# Nanobody variants against 7,8-dihydroneopterin aldolase

The binder covers a surface made mostly of β-strands on 7,8-dihydroneopterin aldolase from Candidatus Peregrinibacteria, where threonines and aliphatic side chains lie beside acidic residues. It is a 126-residue nanobody, and both chains are numbered sequentially. All structures and binding effects here are computed predictions, not laboratory measurements.

Target sequence: MSDLLTITDLELWTHIGVPKEERETEQRILVTVEMEIDAKAAAKSDDVKKSVNYSDVTNDLKELAKKERKTIERFAEDVAQMILKKYKTTAVTVTVKKFAIPGARHVTLTIIRTK

Starting binder: EVQLVESGGGVVQPGGSLRLSCAASGFKSSLGFSYWYRQAAGIERELIASIISVVGTNYVDSVKGRFTISRDNSENTMYLQMNSLRAEDTGLYYCARTGANGTALFGKLEGATEYWGQGTLVTVSS

In silico complex, binder last:
Amino acid sequence: MSDLLTITDLELWTHIGVPKEERETEQRILVTVEMEIDAKAAAKSDDVKKSVNYSDVTNDLKELAKKERKTIERFAEDVAQMILKKYKTTAVTVTVKKFAIPGARHVTLTIIRTK
Amino acid sequence: EVQLVESGGGVVQPGGSLRLSCAASGFKSSLGFSYWYRQAAGIERELIASIISVVGTNYVDSVKGRFTISRDNSENTMYLQMNSLRAEDTGLYYCARTGANGTALFGKLEGATEYWGQGTLVTVSS
């Protein structure tokens, strides 16, 4: 289990923030997922069904972003659990960048979760 | 058995370079938060560099621009390239890693580092 599939800095728009007024409009976040997979079967057969379909992951992330949340921790955890439940992955890293702090380029949260 | 093994320490003149390695074995996943710490005599162990998957690296100000942390996931090995070494860089260098799950905010570990190596000595002679 050493093969990694990565989606880097996927732009999502979501209602997120601890203060209620912050959640009233969508915010841009950048989401990176790094998935530990077994790519050998897909490479051998040229068949995405033997691996993780990153287009499906991207669409699931966009769908997940439609729900309102208070914290990027909640968002990152929901991403990790969805990926581990739905896809053939053994571990996932989720990074969320949020741009809500004046004077900072972004806030970054990274989590690692395993099955 | 989970192990972290440091290597590459030695004696070097000021301005010189060293490359430390941290070989990991026994982990179920190649993913993890990985860190370098150093400990000078009579001082508490300090975090100097961290690497979190492909997403990012962080350094304390005293080593920023001189030290570079990196990983080779295929060999499950982490590195610390140390350039422009100074006498104050002398100490024991430890690699460390989180277990199966971890959280980092602003690249800083939220919780205890779970695994430690034995350390490798770096001496910068004046």

Each trial is compared with the working design, the best variant up to that point.

## 1. G102A

Per the model, G102A probably enhances recognition of the target. This CDR3 position keeps its backbone hydrogen bonds to target I112 and R113, so alanine may act by stiffening the loop. Elsewhere, target E34 trades a hydrogen bond with binder S53 for one with the V54 backbone and a salt bridge with R71. G102A enters the working design.

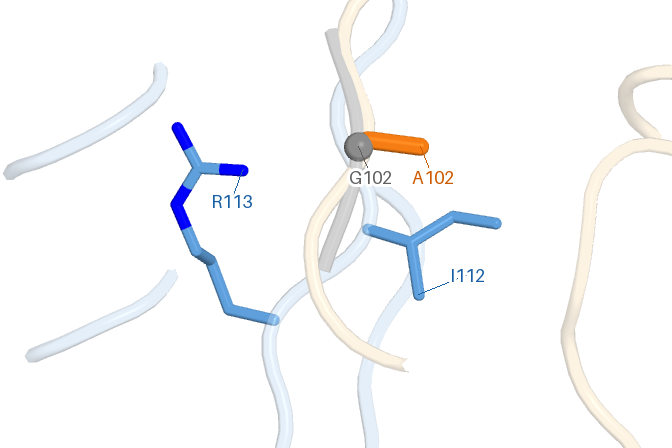
G102A with target I112 and R113, showing the old side chain in gray, the new in orange and target residues in blue. Dashes in these pictures mark polar contacts in a single prediction; the text counts only contacts that most of the models share.

## 2. S29Y and A102E

Consider S29Y with A102E: predicted binding hardly changes, and neither is kept. In CDR1, tyrosine replaces a hydrogen bond to target E36 with packing against T90, A91 and T114, possibly an even exchange. Binder E102 preserves the backbone bonds that alanine makes.

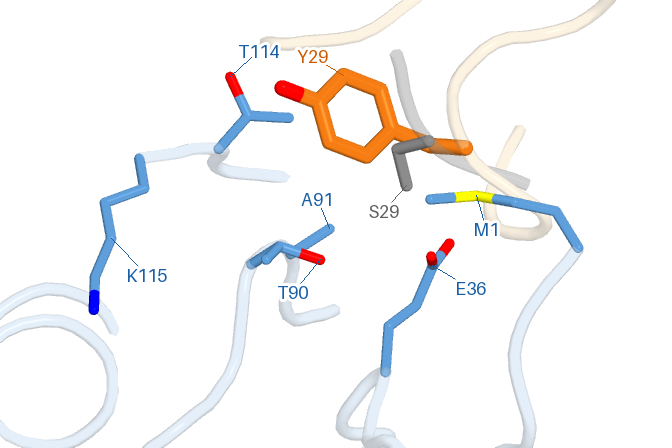
S29Y with target E36, T90, A91 and T114.

## 3. F106N

Introduced into CDR3, F106N improves the predicted affinity. Like phenylalanine, asparagine rests against target V107 and pairs with the T108 backbone, but it adds another hydrogen bond to that backbone. An amide plausibly suits this exposed strand better than a ring does. Binder S53 also gains a hydrogen bond to target T95. F106N is carried forward.

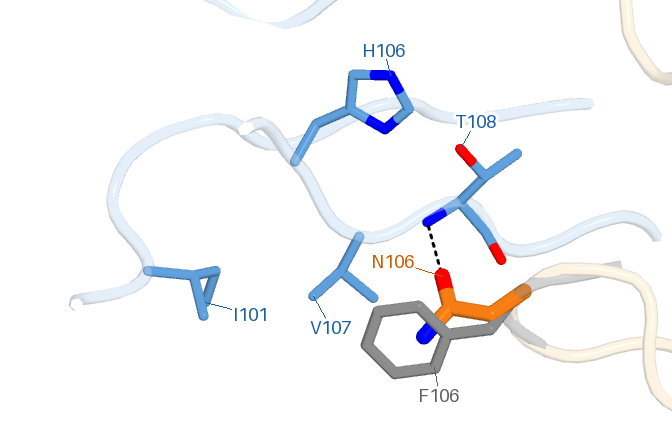
F106N with target I101, H106, V107 and T108.

## 4. V55D

Carrying V55D, the binder is expected to bind about as well as the working design. This CDR2 position gives up packing against target T32 and T95 and places a negative charge near target D9. Both changes look unfavorable, so the contacts do not explain the tolerance. Valine stays.

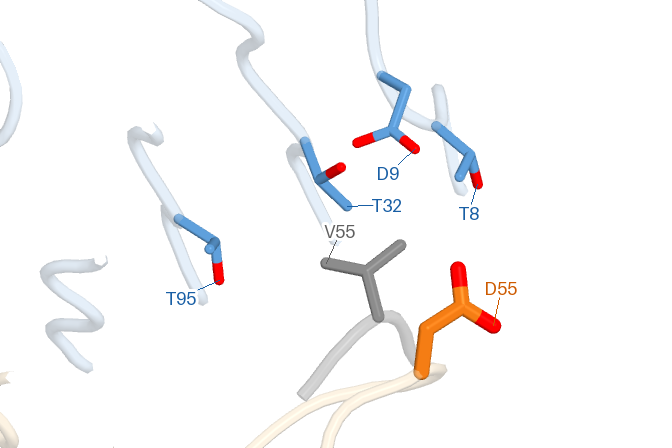
V55D with target T8, D9, T32 and T95.

## 5. T98S

The model suggests that T98S leaves recognition intact. Either residue at this CDR3 position only grazes target I112, which may be why the lost methyl group matters little. The substitution is not adopted.

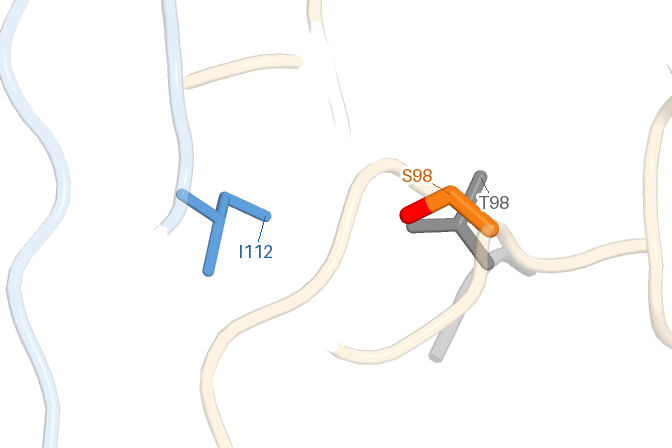
T98S with target I112.

## 6. A102M

Take A102M, which hurts predicted binding severely. Methionine keeps the backbone bonds and adds packing against target I112, but binder I52 loses contact with target T110, and binder S53 switches from target T95 to E34. A large hydrophobic group here may shift how the binder sits on the strands. Alanine stays.

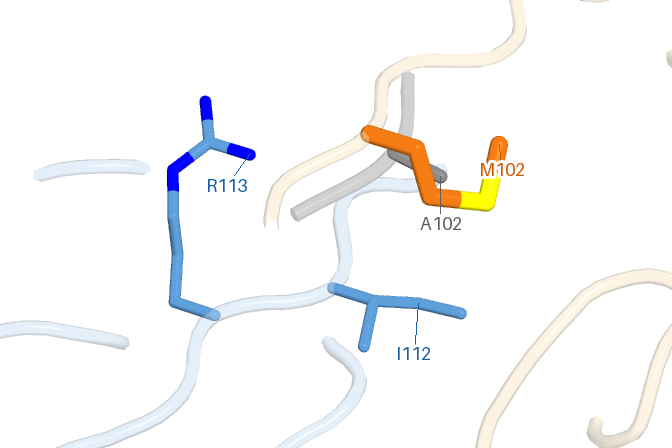
A102M with target I112 and R113.

## 7. A104V and E114A

Together, A104V and E114A give a greatly compromised computed affinity, and both are dropped. In CDR3, position 104 still pairs with the target T110 backbone, while position 114 has no lasting contact before or after. Binder S53 and V55 lose their respective contacts with target T95 and T32. Branched valine may crowd the pairing, but neither substitution is tested alone.

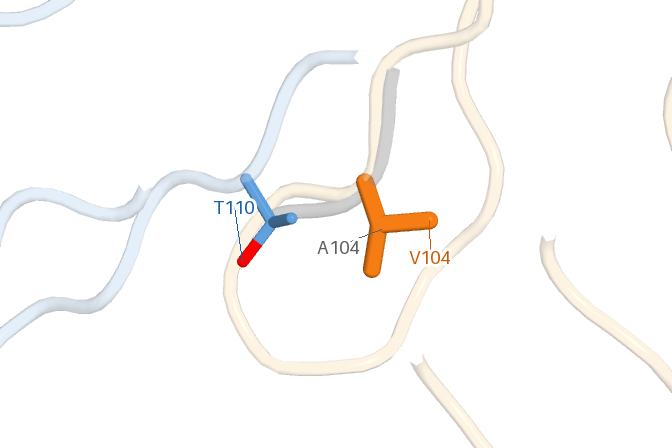
A104V with target T110.

## 8. V54K and A102I

With V54K and A102I, modelled binding falls far below that of the working design. Lysine in CDR2 loses valine's packing and backbone hydrogen bond with target E34, despite its complementary charge. Isoleucine presses against target I112 much as methionine does. Either could contribute to the loss, and neither is kept.

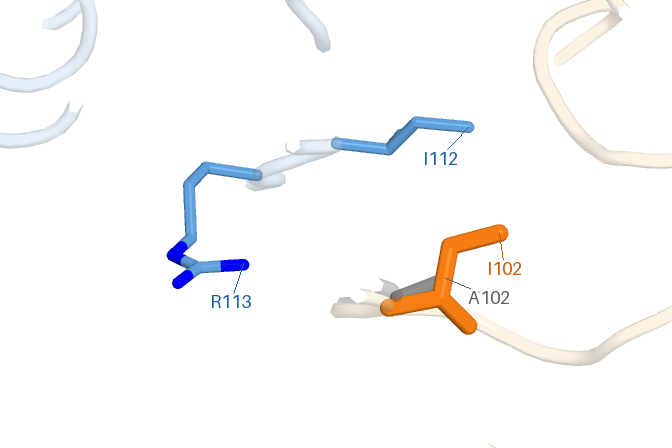
A102I with target I112 and R113.

## 9. S53N

According to the model, S53N probably impairs recognition. Asparagine in CDR2 gives up the hydrogen bond to target T95 and lies against E34, which loses its bond to the binder V54 backbone. Serine's short hydroxyl side chain seems to fit this space better and is retained.

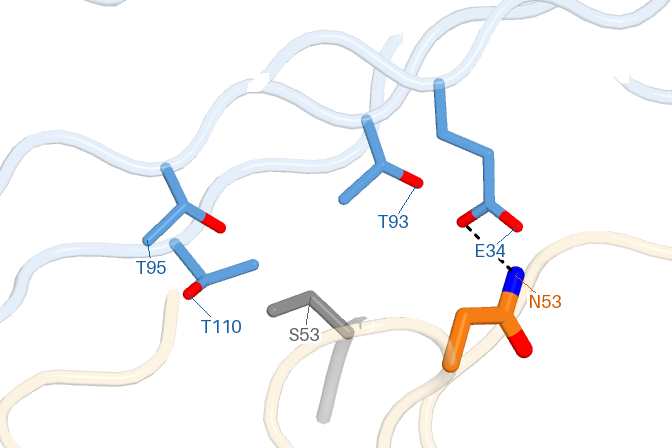
S53N with target E34, T93, T95 and T110.

## 10. S29H and I52H

Next come S29H and I52H, which sharply weaken predicted binding and are set aside. They replace a serine bonded to target E36 and a CDR2 isoleucine resting on target T110. The model cannot place this variant reliably, so its contacts and each histidine's share of the loss are unknown.

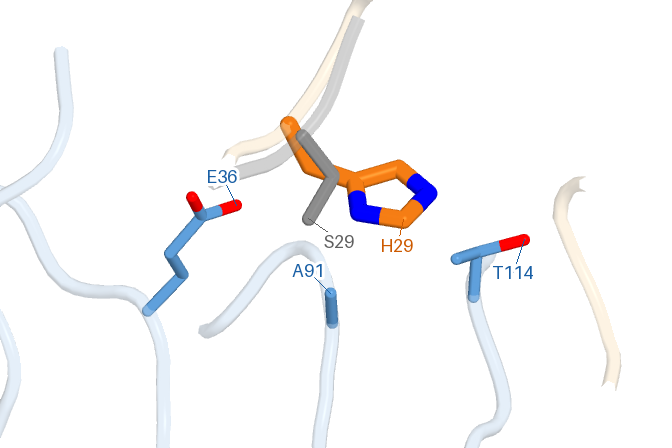
S29H with target E36, A91 and T114.

## 11. V54R

Placed in CDR2, V54R lowers the expected affinity. Arginine retains the packing and backbone hydrogen bond with target E34 but adds no salt bridge, and binder S53 loses its bond to target T95. The long side chain may disturb its neighbors without gaining anything from its charge. Valine stays.

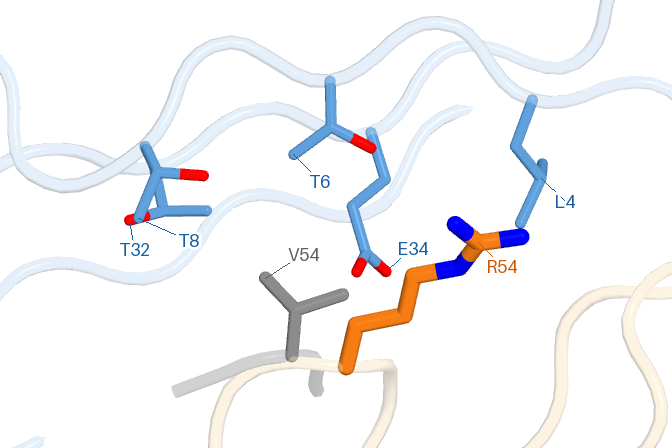
V54R with target L4, T6, T8, T32 and E34.

## 12. T98I and A102G

Bearing T98I and A102G, the binder is predicted to bind less well than the working design. Isoleucine loses threonine's faint contact with target I112, while glycine keeps the backbone bonds. The decline agrees with the preference for alanine in trial 1, although T98I may contribute. Neither is kept.

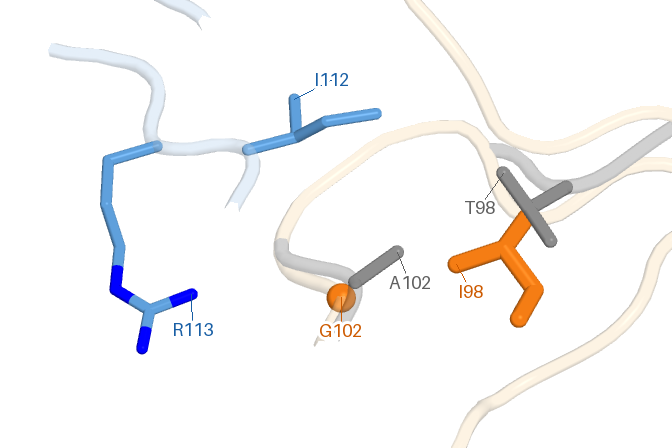
A102G and T98I with target I112 and R113.

## 13. S53Y

Per the model, S53Y likely weakens recognition. Like asparagine, tyrosine leans on target E34 and forfeits the bond to T95, while binder V54 loses its backbone bond to E34. This shared pattern suggests limited room at the position, and serine remains.

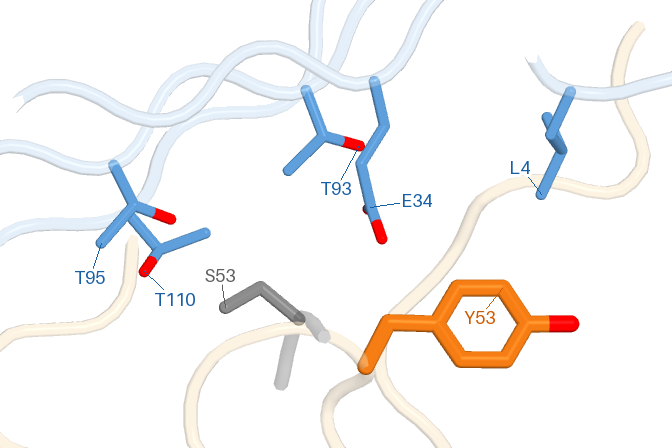
S53Y with target L4, E34, T93, T95 and T110.

## 14. A100S and L105D

Consider A100S with L105D, which leave computed binding about the same. In CDR3, alanine's packing against target T114 and leucine's against target L109 both fade to glancing contacts. These side chains apparently contribute little, though their effects could offset each other. The working design is unchanged.

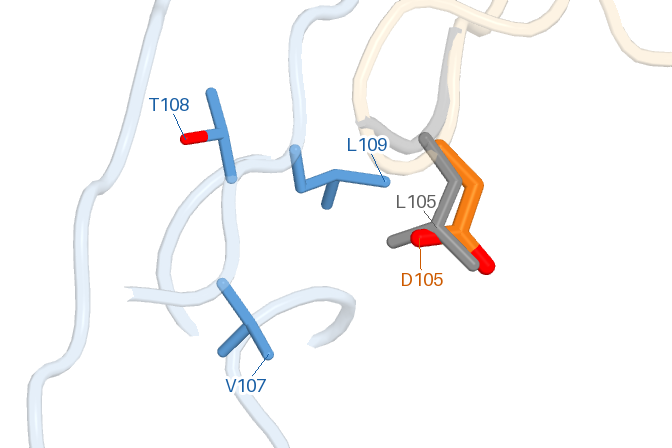
L105D with target V107, T108 and L109.

## 15. F33K and V55A

Introduced together, F33K and V55A greatly reduce the predicted affinity and are rejected. No dependable structure of the complex emerges. In the working design, F33 of CDR1 covers target T110, I111 and I112, a largely nonpolar patch that would probably suit lysine poorly. The tolerance of V55D also points toward F33K as the cause, without isolating it.

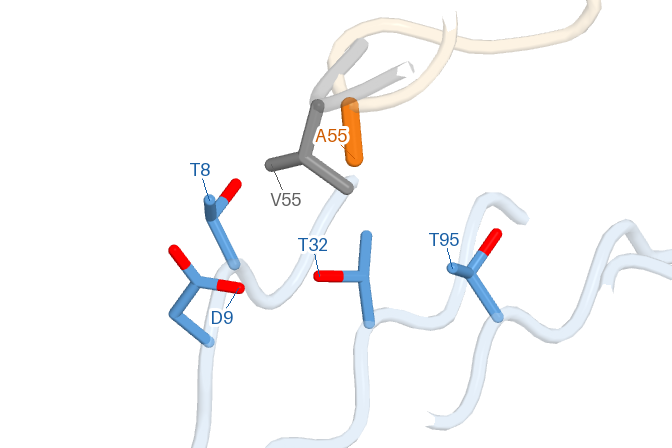
V55A with target T8, D9, T32 and T95.

## 16. G56V and E114L

Carrying G56V and E114L, the binder improves on the working design in predicted binding. Valine in CDR2 brushes target T95, T108 and T110, where glycine makes no lasting contact. Binder position 114 has no stable target contact with either residue. Such light contacts do not clearly explain the gain, and both substitutions are carried forward as a pair.

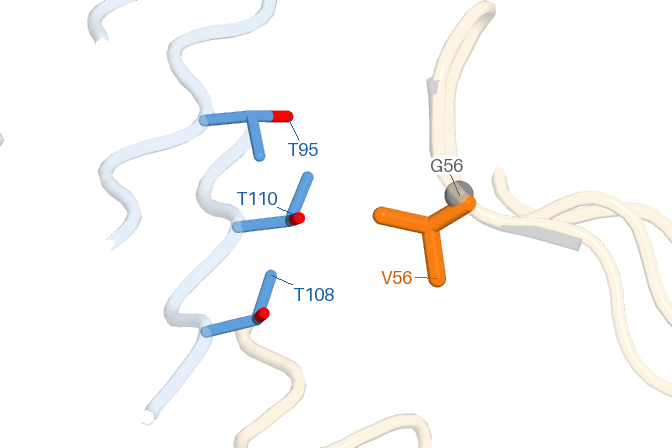
G56V with target T95, T108 and T110.

## 17. S53R and A104T

The model indicates that S53R with A104T strongly impairs recognition. Arginine loses the bond to target T95 and only skims E34, while binder I52, V54 and V55 each lose a contact. Threonine preserves the backbone pairing with target T110. Crowding at either position would fit the earlier trials, but the effects cannot be separated. Neither is kept.

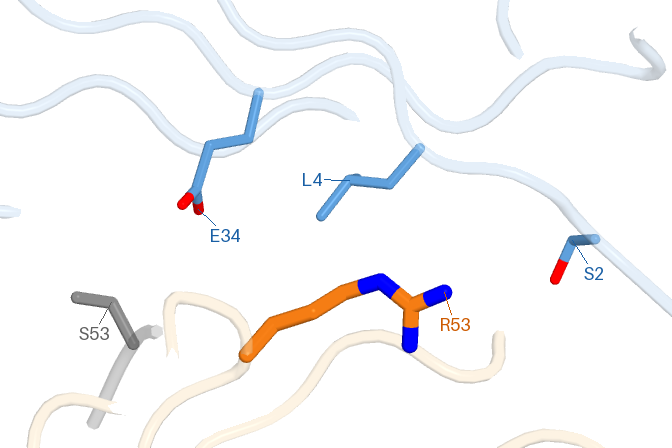
S53R with target S2, L4 and E34, the old binder overlaid on the new pose.

## The final design and what the target wants

The best variant in the series carries G56V, G102A, F106N and E114L. It is predicted to bind far better than the start, with a confidently modelled interface.

Final binder: EVQLVESGGGVVQPGGSLRLSCAASGFKSSLGFSYWYRQAAGIERELIASIISVVVTNYVDSVKGRFTISRDNSENTMYLQMNSLRAEDTGLYYCARTGANATALNGKLEGATLYWGQGTLVTVSS

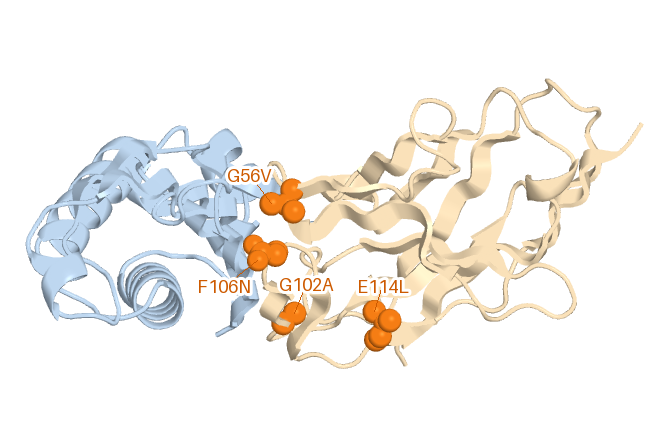
The final complex, with the target pale blue, the binder pale orange and side chains that differ from the start as orange spheres.

The predictions favor a CDR3 whose positions 102, 104 and 106 pair backbone to backbone with target I112, T110 and T108. Alanine does best at 102, where glutamate is tolerated alongside S29Y but bulky hydrophobic residues are best avoided. Asparagine at 106 adds a polar link to the strand. Alanine is the safer choice at 104, though its branched replacements appear only in paired substitutions.

In CDR2, the predictions favor a small serine at 53 to reach target T95, and valine over a long basic residue at 54, despite the nearby target E34. That acid is instead paired with framework R71. Binder L31, F33 and I52 supply hydrophobic cover over target L4, A91, V92, T110 and I112, and are sensible to preserve, while binder S29 and S30 hydrogen-bond to target E36. Binder positions 55, 98, 100 and 105 appear more forgiving.